Antibody Fv variants against Immunity protein 8

This site on Immunity protein 8, from Rhodobacterales, is crowded with aspartates and glutamates, with an arginine and a few nonpolar side chains among them. Carboxylates are costly to take out of water, so a binder has to cover this surface while making up for the solvation it removes. All structures and binding effects here are computed, and none of these antibodies has been made or assayed.

Target sequence: MDEVTLVKTRLQAGIWEGELYVPDTATDLPEIEVTYLDQPVQGHTLTEDPERDGVWFFRFVVPSEMINDGVQTFLMTERETGRVLNSLSMIAGEGLSEDIRAEMDLLRQELDLLKRAFRRHCVETGSH

Starting Fv: VH: QVQLVQSGAEVKKPGSSVKVSCKASGGTFRNRYYHWVRQAPGQGLEWIGRILPRFGTTNYNQKFKGRATITADKSTSTAYMELSSLRSEDTAVYYCARGSASSPGALDYWGQGTLVTVSS VL: QIQLTQSPSSLSASVGDRVTITCSASSSVRNIYWYQQKPGKAPKAWIYYTSSLYSGVPSRFSGSGSGTDYTLTISSLQPEDFATYYCQQRNKYSLTFGGGTKVEIK

Computed backbone of the complex, before any changes:
Amino acid sequence: MDEVTLVKTRLQAGIWEGELYVPDTATDLPEIEVTYLDQPVQGHTLTEDPERDGVWFFRFVVPSEMINDGVQTFLMTERETGRVLNSLSMIAGEGLSEDIRAEMDLLRQELDLLKRAFRRHCVETGSH
Amino acid sequence: QVQLVQSGAEVKKPGSSVKVSCKASGGTFRNRYYHWVRQAPGQGLEWIGRILPRFGTTNYNQKFKGRATITADKSTSTAYMELSSLRSEDTAVYYCARGSASSPGALDYWGQGTLVTVSS
Amino acid sequence: QIQLTQSPSSLSASVGDRVTITCSASSSVRNIYWYQQKPGKAPKAWIYYTSSLYSGVPSRFSGSGSGTDYTLTISSLQPEDFATYYCQQRNKYSLTFGGGTKVEIK
């Protein structure tokens, strides 16, 4: 595995926990940024695992003022590349409306179709 | 509990080189950034560069490229900064500082500083 | 290279005064970090991510700002707060510091 990965291990009592894996082929440590609505959110820590080299314990405490009715999505990204390593979506109070879920599913389907069409284009133009 | 202990003060002539050491204890060494920052008498702080010992990756302030060399010895948990072609304006206290893993760009722990005096 | 301009360069104040120090960036930055330095001593980490206090920093200190304009405020100055304060930013790998603000006894 040649890329940094962040794997969830637990969410409990407003605390999202995971393990960050930094491969030996890396040239730098990743900078992790937690964002909400594209704004930085403070409240995460990284602690080296003393038993496993290249493994870090990631911990993010959800700010209490951001726990509201509806859906709150936090992204854990690598700052320099913008790559999303993981996310936390929380639904509090009233549930997500069925209209919103349907719109999200439709958008996912359209994105998947676009991705497949793009890959096919790249193969067809590069392989003749 | 994390401590950064630097080598002692040095007096150097113009045109020579100096190598300052920074020994880290009380935490892991290889997976943290070690920065070098200097302060001329009565002046502010100036970043020189950094190293990540795990990968040997270095980054330098462009002002010091060609003159500064930052290295690390993982076996002794020691970072080094060598500055060549010394001039009188290089007279300063040189600090090493450890970067935060959780708060990138933050310098959590600082060494005591090493006075380097460049005089004829 | 992003330049940080601190204002004022020095100030005199009495114990109990409210003190505000500004740090202006030549272009937008994500966060500002603050350090306290007393004469003859190494700097100490004081504020990270613009507004978060390091452990042991008194609650009378606060940081704020966004974009190009940032402040450090001391709500009621105490004798141990007389020091020089530096702001700092990071752009990718590079760090730059402001010129410092010396807070002196009036």

Numbering is sequential along each chain and follows no antibody scheme. Each candidate is compared with the parent sequence, meaning the best design up to that point.

Light R90H, in CDR-L3, is a better predicted binder than the starting Fv. The arginine forms a salt bridge with target Glu31 but sits near the like charge of target Arg79. Histidine hydrogen-bonds to Glu31 and adds a backbone hydrogen bond with Arg79, so it probably relieves repulsion while keeping a polar link. Nearby, heavy Ser103, light Tyr49 and light Lys92 gain contacts with target Glu31, His44 and Glu80, respectively. The mutation is kept.

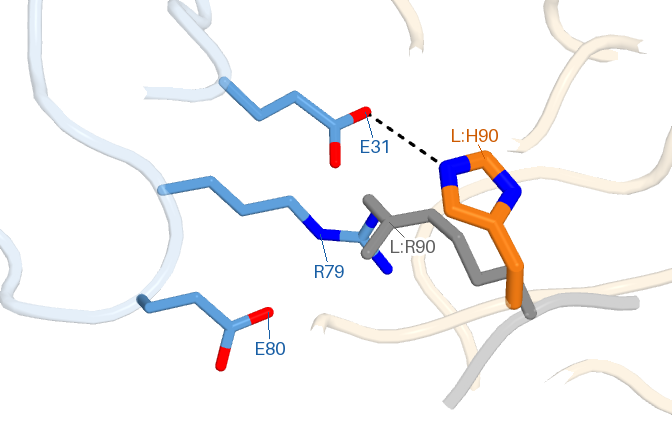
Light R90H with target Glu31, Arg79 and Glu80, showing the old side chain in gray, the new one in orange and target residues in blue. Each close-up shows one of several predicted models, with close polar atoms joined by dashes; the text counts only contacts that most of the models share.

Heavy S102T, in CDR-H3, is expected to bind about as well as the parent sequence. Serine only grazes the target around His44 to Leu46. Threonine rests against His44 and hydrogen-bonds to the Leu46 backbone, but these contacts bring no clear benefit, and serine stays.

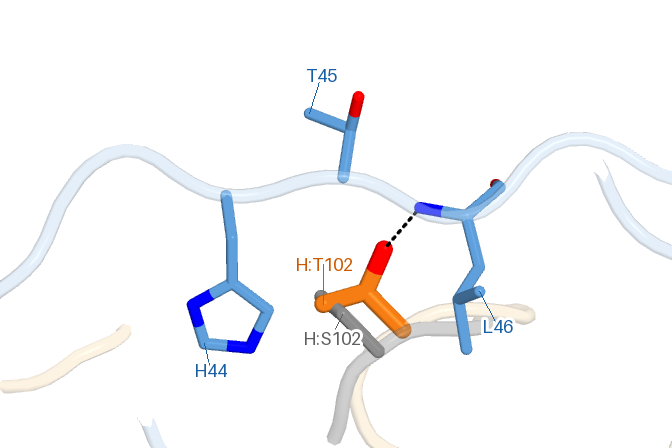
Heavy S102T with target His44, Thr45 and Leu46.

Light Y49N, in CDR-L2, gives a far poorer predicted binder. Tyrosine lies against target Gln42 and His44 and hydrogen-bonds to the latter. With asparagine the Fv cannot be placed reliably, perhaps because the short amide lacks the ring's reach and packing surface.

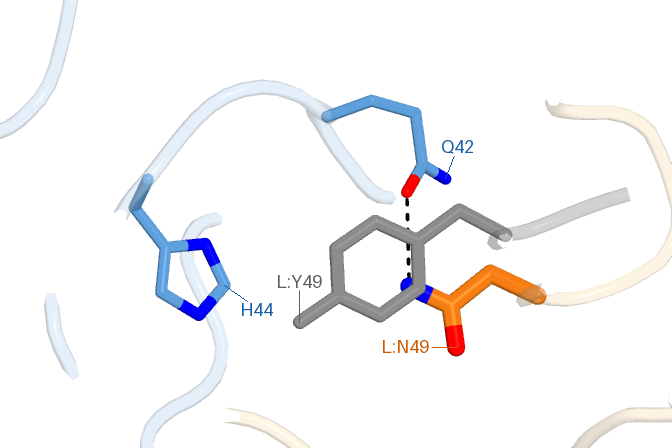
Light Y49N beside target Gln42 and His44.

With heavy S103D, in CDR-H3, the Fv is expected to be a weaker binder. The serine's hydrogen bond to target Glu31 gives way to two neighboring carboxylates, which likely repel. Light Tyr49 also loses its packing against target His44, although heavy Tyr33 gains some against target Asp28.

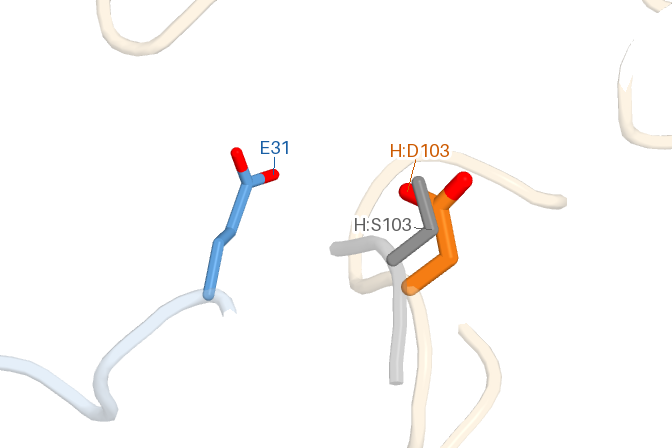
Heavy S103D beside target Glu31.

Heavy F55R, in CDR-H2, is a much poorer predicted binder. Phenylalanine covers target Val22, Ala26, Thr27 and Asp28, whereas the arginine candidate has no dependable binding geometry. Even on an acidic target, this patch seems to suit a nonpolar ring better than a flexible cation.

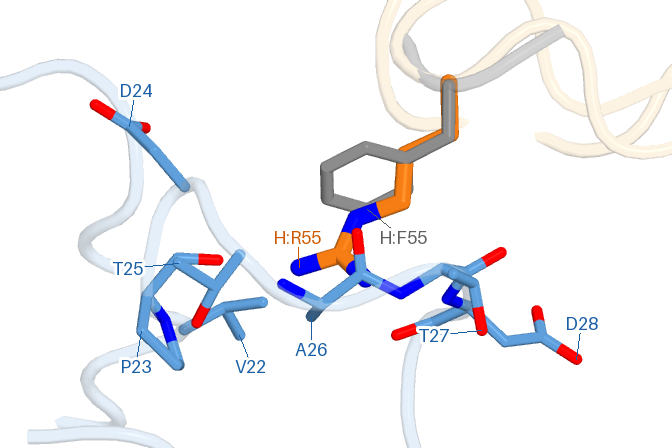
Heavy F55R, laid onto the parent's pose, with target Val22 through Asp28.

Heavy L52Y, in the same loop, is expected to be a far weaker binder. Leucine sits against target Asp28 and Leu29. No convincing complex emerges with tyrosine, whose larger, rigid ring may not fit that space.

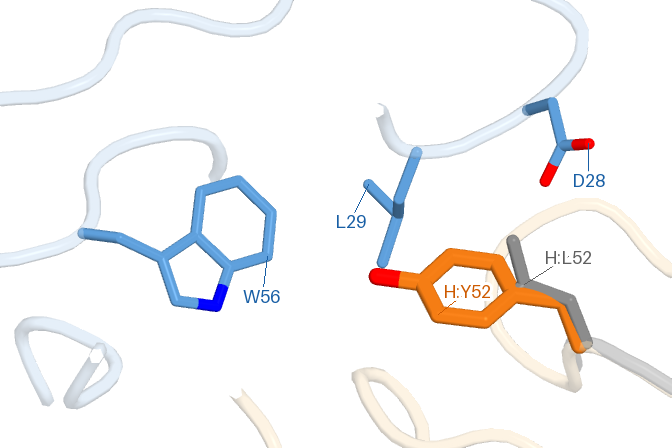
Heavy L52Y, overlaid on the parent's pose, with target Asp28, Leu29 and Trp56.

Heavy R54E, also in CDR-H2, yields a far poorer predicted binder. Arginine forms salt bridges with both target Asp24 and Asp53. The glutamate candidate's placement is uncertain, but reversing the charge would plausibly turn both attractions into repulsions.

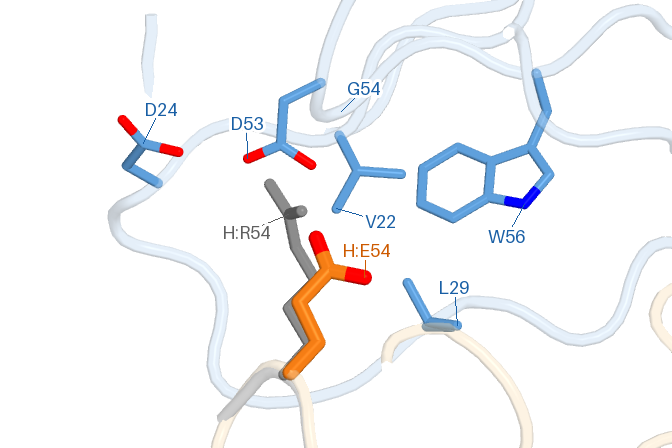
Heavy R54E, laid onto the parent's pose, with target residues including Asp24 and Asp53.

The candidate with light R30E, in CDR-L1, is expected to be a much weaker binder. Arginine pairs with target Glu33 and leans on target Arg79, and no reliable arrangement is found once glutamate replaces it. Facing Glu33 with an acid presumably costs more than any attraction to Arg79 returns.

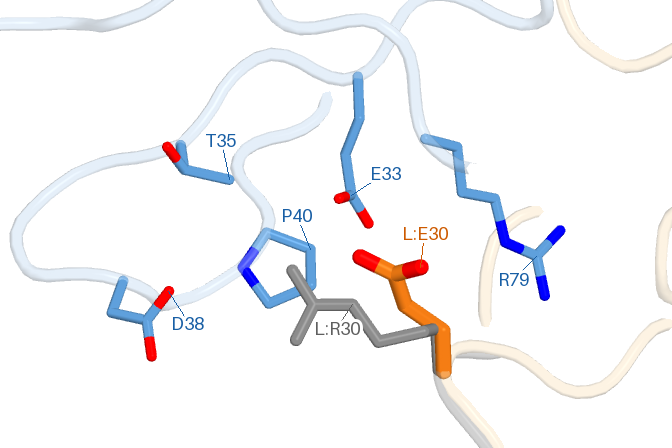
Light R30E, overlaid on the parent's pose, with target residues including Glu33, Pro40 and Arg79.

Light N31Y, also in CDR-L1, is a better predicted binder. Asparagine only brushes target Gln42, while tyrosine hydrogen-bonds to target Glu33 and packs against target Pro40. The longer side chain appears to span a gap, offering a hydroxyl to the acid and a ring to the proline. It joins light R90H in the parent sequence.

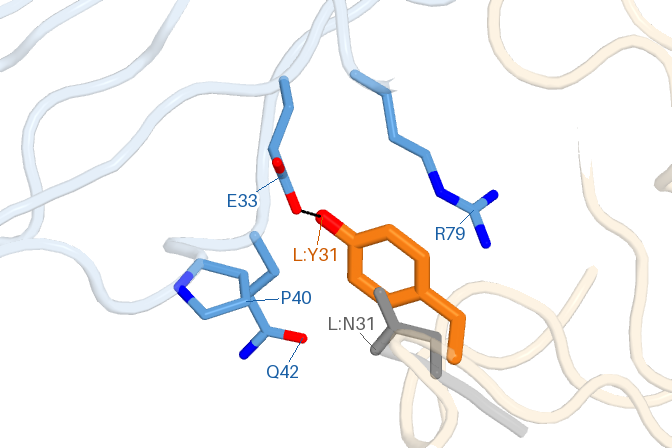
Light N31Y with target Glu33, Pro40, Gln42 and Arg79.

Heavy R54G is expected to make a far weaker binder. Glycine has no side chain to bridge target Asp24 and Asp53, and the modelled complex becomes uncertain. Since no negative charge is added, losing the arginine seems damaging in itself, though a more flexible loop may contribute.

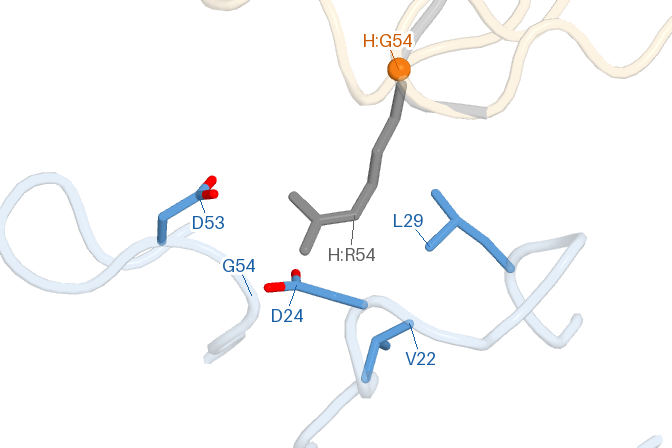
Heavy R54G, laid onto the parent's pose, with target residues including Asp24, Leu29 and Asp53.

Heavy S102T, now in a parent sequence containing light Tyr31, gives a better predicted binder. Serine again makes only glancing contact. Threonine meets target His44 and the Leu46 backbone as before, and this time also packs against target Thr45, possibly helped by its extra methyl group. The two backgrounds differ only by light N31Y, which suggests that a mutation in one chain can change the value of a mutation in the other. Threonine is carried forward.

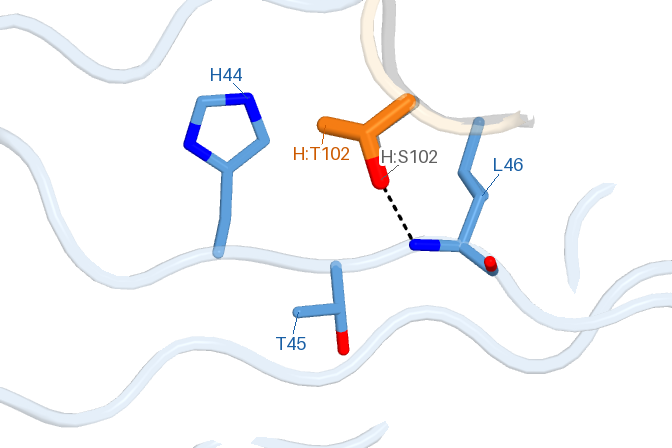
Heavy S102T alongside target His44, Thr45 and Leu46.

Heavy N31Y, in CDR-H1, is a poorer predicted binder. Asparagine hydrogen-bonds to target Glu48 and lies against it and target Trp56. Tyrosine spreads further, onto target Leu29, Asp53 and Gly54, and hydrogen-bonds to Asp53 instead. Meanwhile heavy Arg54 loses its salt bridge to Asp53, and heavy Phe55 loses its packing against target Asp28. The ring apparently gains its contacts at the expense of more valuable ones.

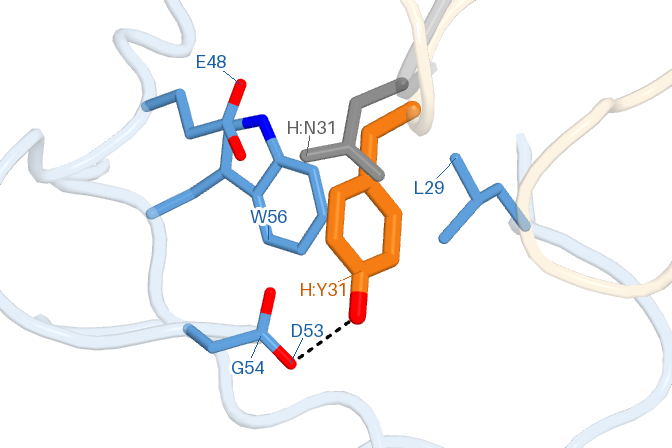
Heavy N31Y with target Leu29, Glu48, Asp53, Gly54 and Trp56.

With heavy F55Y, the Fv is expected to be a much weaker binder. Only a hydroxyl is added to the ring that lies on target Val22 and Ala26 to Asp28, yet no trustworthy placement remains. The patch may have neither room nor a partner for that polar group, in keeping with the arginine result.

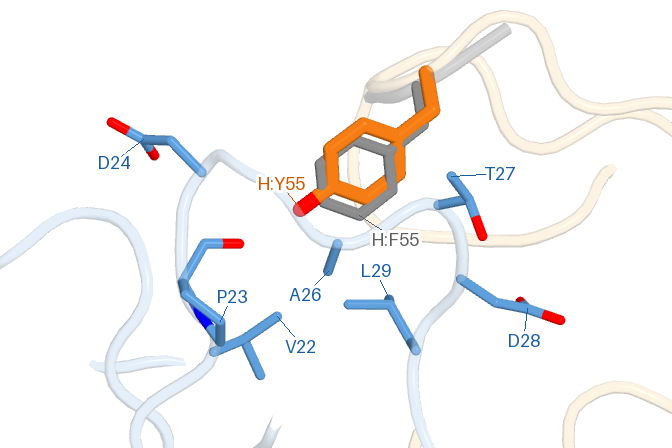
Heavy F55Y, overlaid on the parent's pose, with target residues including Val22, Ala26, Thr27 and Asp28.

Light H90K is a far poorer predicted binder. Histidine hydrogen-bonds to both target Glu31 and Arg79, while the lysine candidate finds no well-defined position. Like the original arginine, lysine would bring a full positive charge near Arg79, which may explain why the mostly neutral histidine outperforms both.

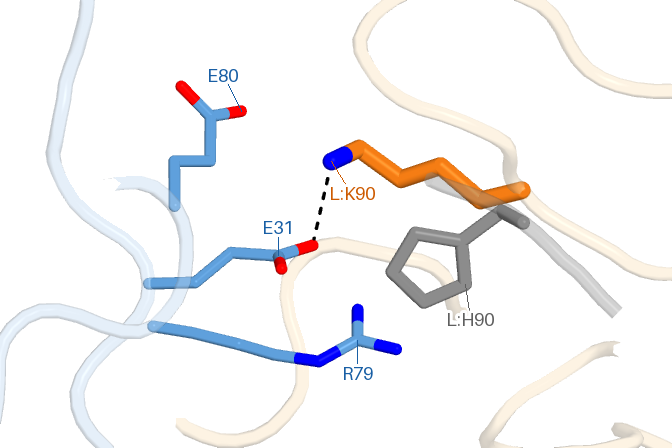
Light H90K with target Glu31, Arg79 and Glu80.

Heavy R54K is expected to be a weaker binder. Lysine retains the salt bridge to target Asp53 but drops the one to target Asp24. Its single ammonium group seems unable to span the two acids as arginine's broad guanidinium does.

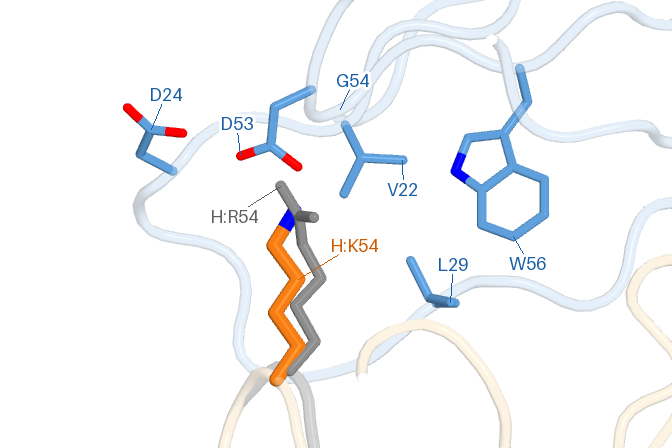
Heavy R54K with target residues including Asp24, Asp53 and Trp56.

Heavy R32Y, in CDR-H1, produces a better predicted binder. This arginine pairs with target Glu48 in the starting Fv, but has no consistent target contact in the current parent sequence. Tyrosine both hydrogen-bonds to Glu48 and packs against it, and a well-seated neutral donor is probably worth more than an unpaired charge. The mutation is kept.

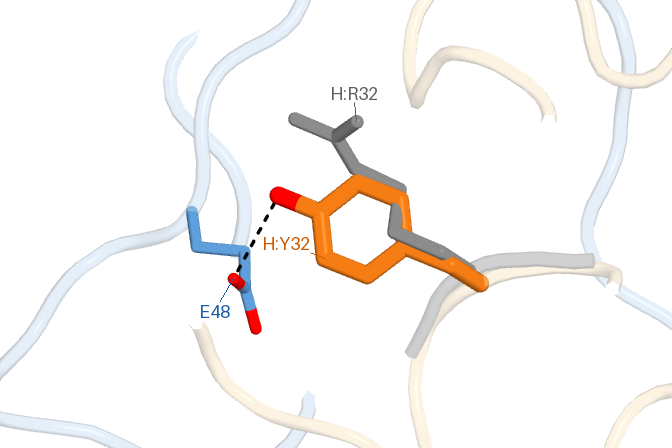
Heavy R32Y beside target Glu48.

Heavy R54H is a much poorer predicted binder. Arginine's salt bridges to target Asp24 and Asp53 give way to a complex that cannot be modelled with confidence. Histidine is likely too short, and too seldom charged, to hold either acid.

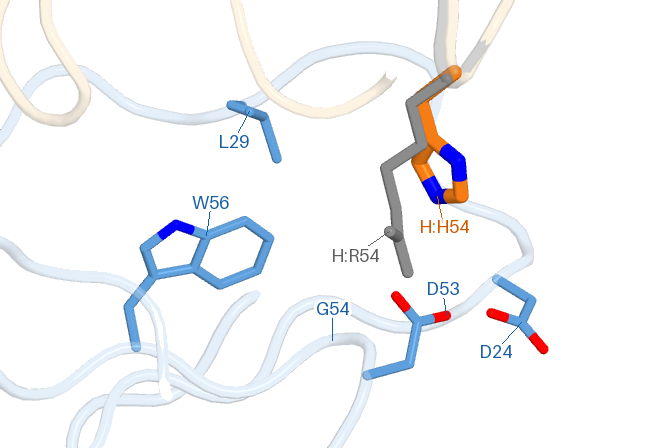
Heavy R54H, laid onto the parent's pose, with target Asp24, Leu29, Asp53, Gly54 and Trp56.

The best design of the series carries light N31Y+R90H and heavy R32Y+S102T. It is expected to be a far stronger binder than the starting Fv, and its interface is modelled with confidence.

Final Fv: VH: QVQLVQSGAEVKKPGSSVKVSCKASGGTFRNYYYHWVRQAPGQGLEWIGRILPRFGTTNYNQKFKGRATITADKSTSTAYMELSSLRSEDTAVYYCARGSATSPGALDYWGQGTLVTVSS VL: QIQLTQSPSSLSASVGDRVTITCSASSSVRYIYWYQQKPGKAPKAWIYYTSSLYSGVPSRFSGSGSGTDYTLTISSLQPEDFATYYCQQHNKYSLTFGGGTKVEIK

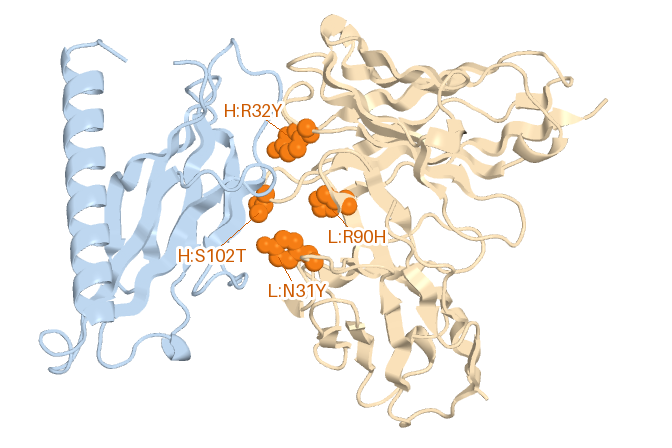
The final complex, with the target in pale blue, the binder in pale orange and side chains that differ from the start as orange spheres.

Against this target, the predictions favor positive charge where it has a definite acidic partner: heavy Arg54 between target Asp24 and Asp53, and light Arg30 at target Glu33. At several other positions they favor neutral hydrogen-bond donors, namely light His90 and heavy Ser103 at target Glu31, light Tyr31 at target Glu33, and heavy Asn31 and Tyr32 at target Glu48. For packing, they prefer nonpolar heavy Leu52 and Phe55 on the target loop from Val22 to Leu29, with light Tyr49 and, once light Tyr31 is present, heavy Thr102 around target His44.

They disfavor acids facing the target's carboxylates, a full positive charge at light position 90, a short amide at light position 49, polar groups at heavy position 55, bulky rings at heavy positions 31 and 52, and every replacement tried for heavy Arg54.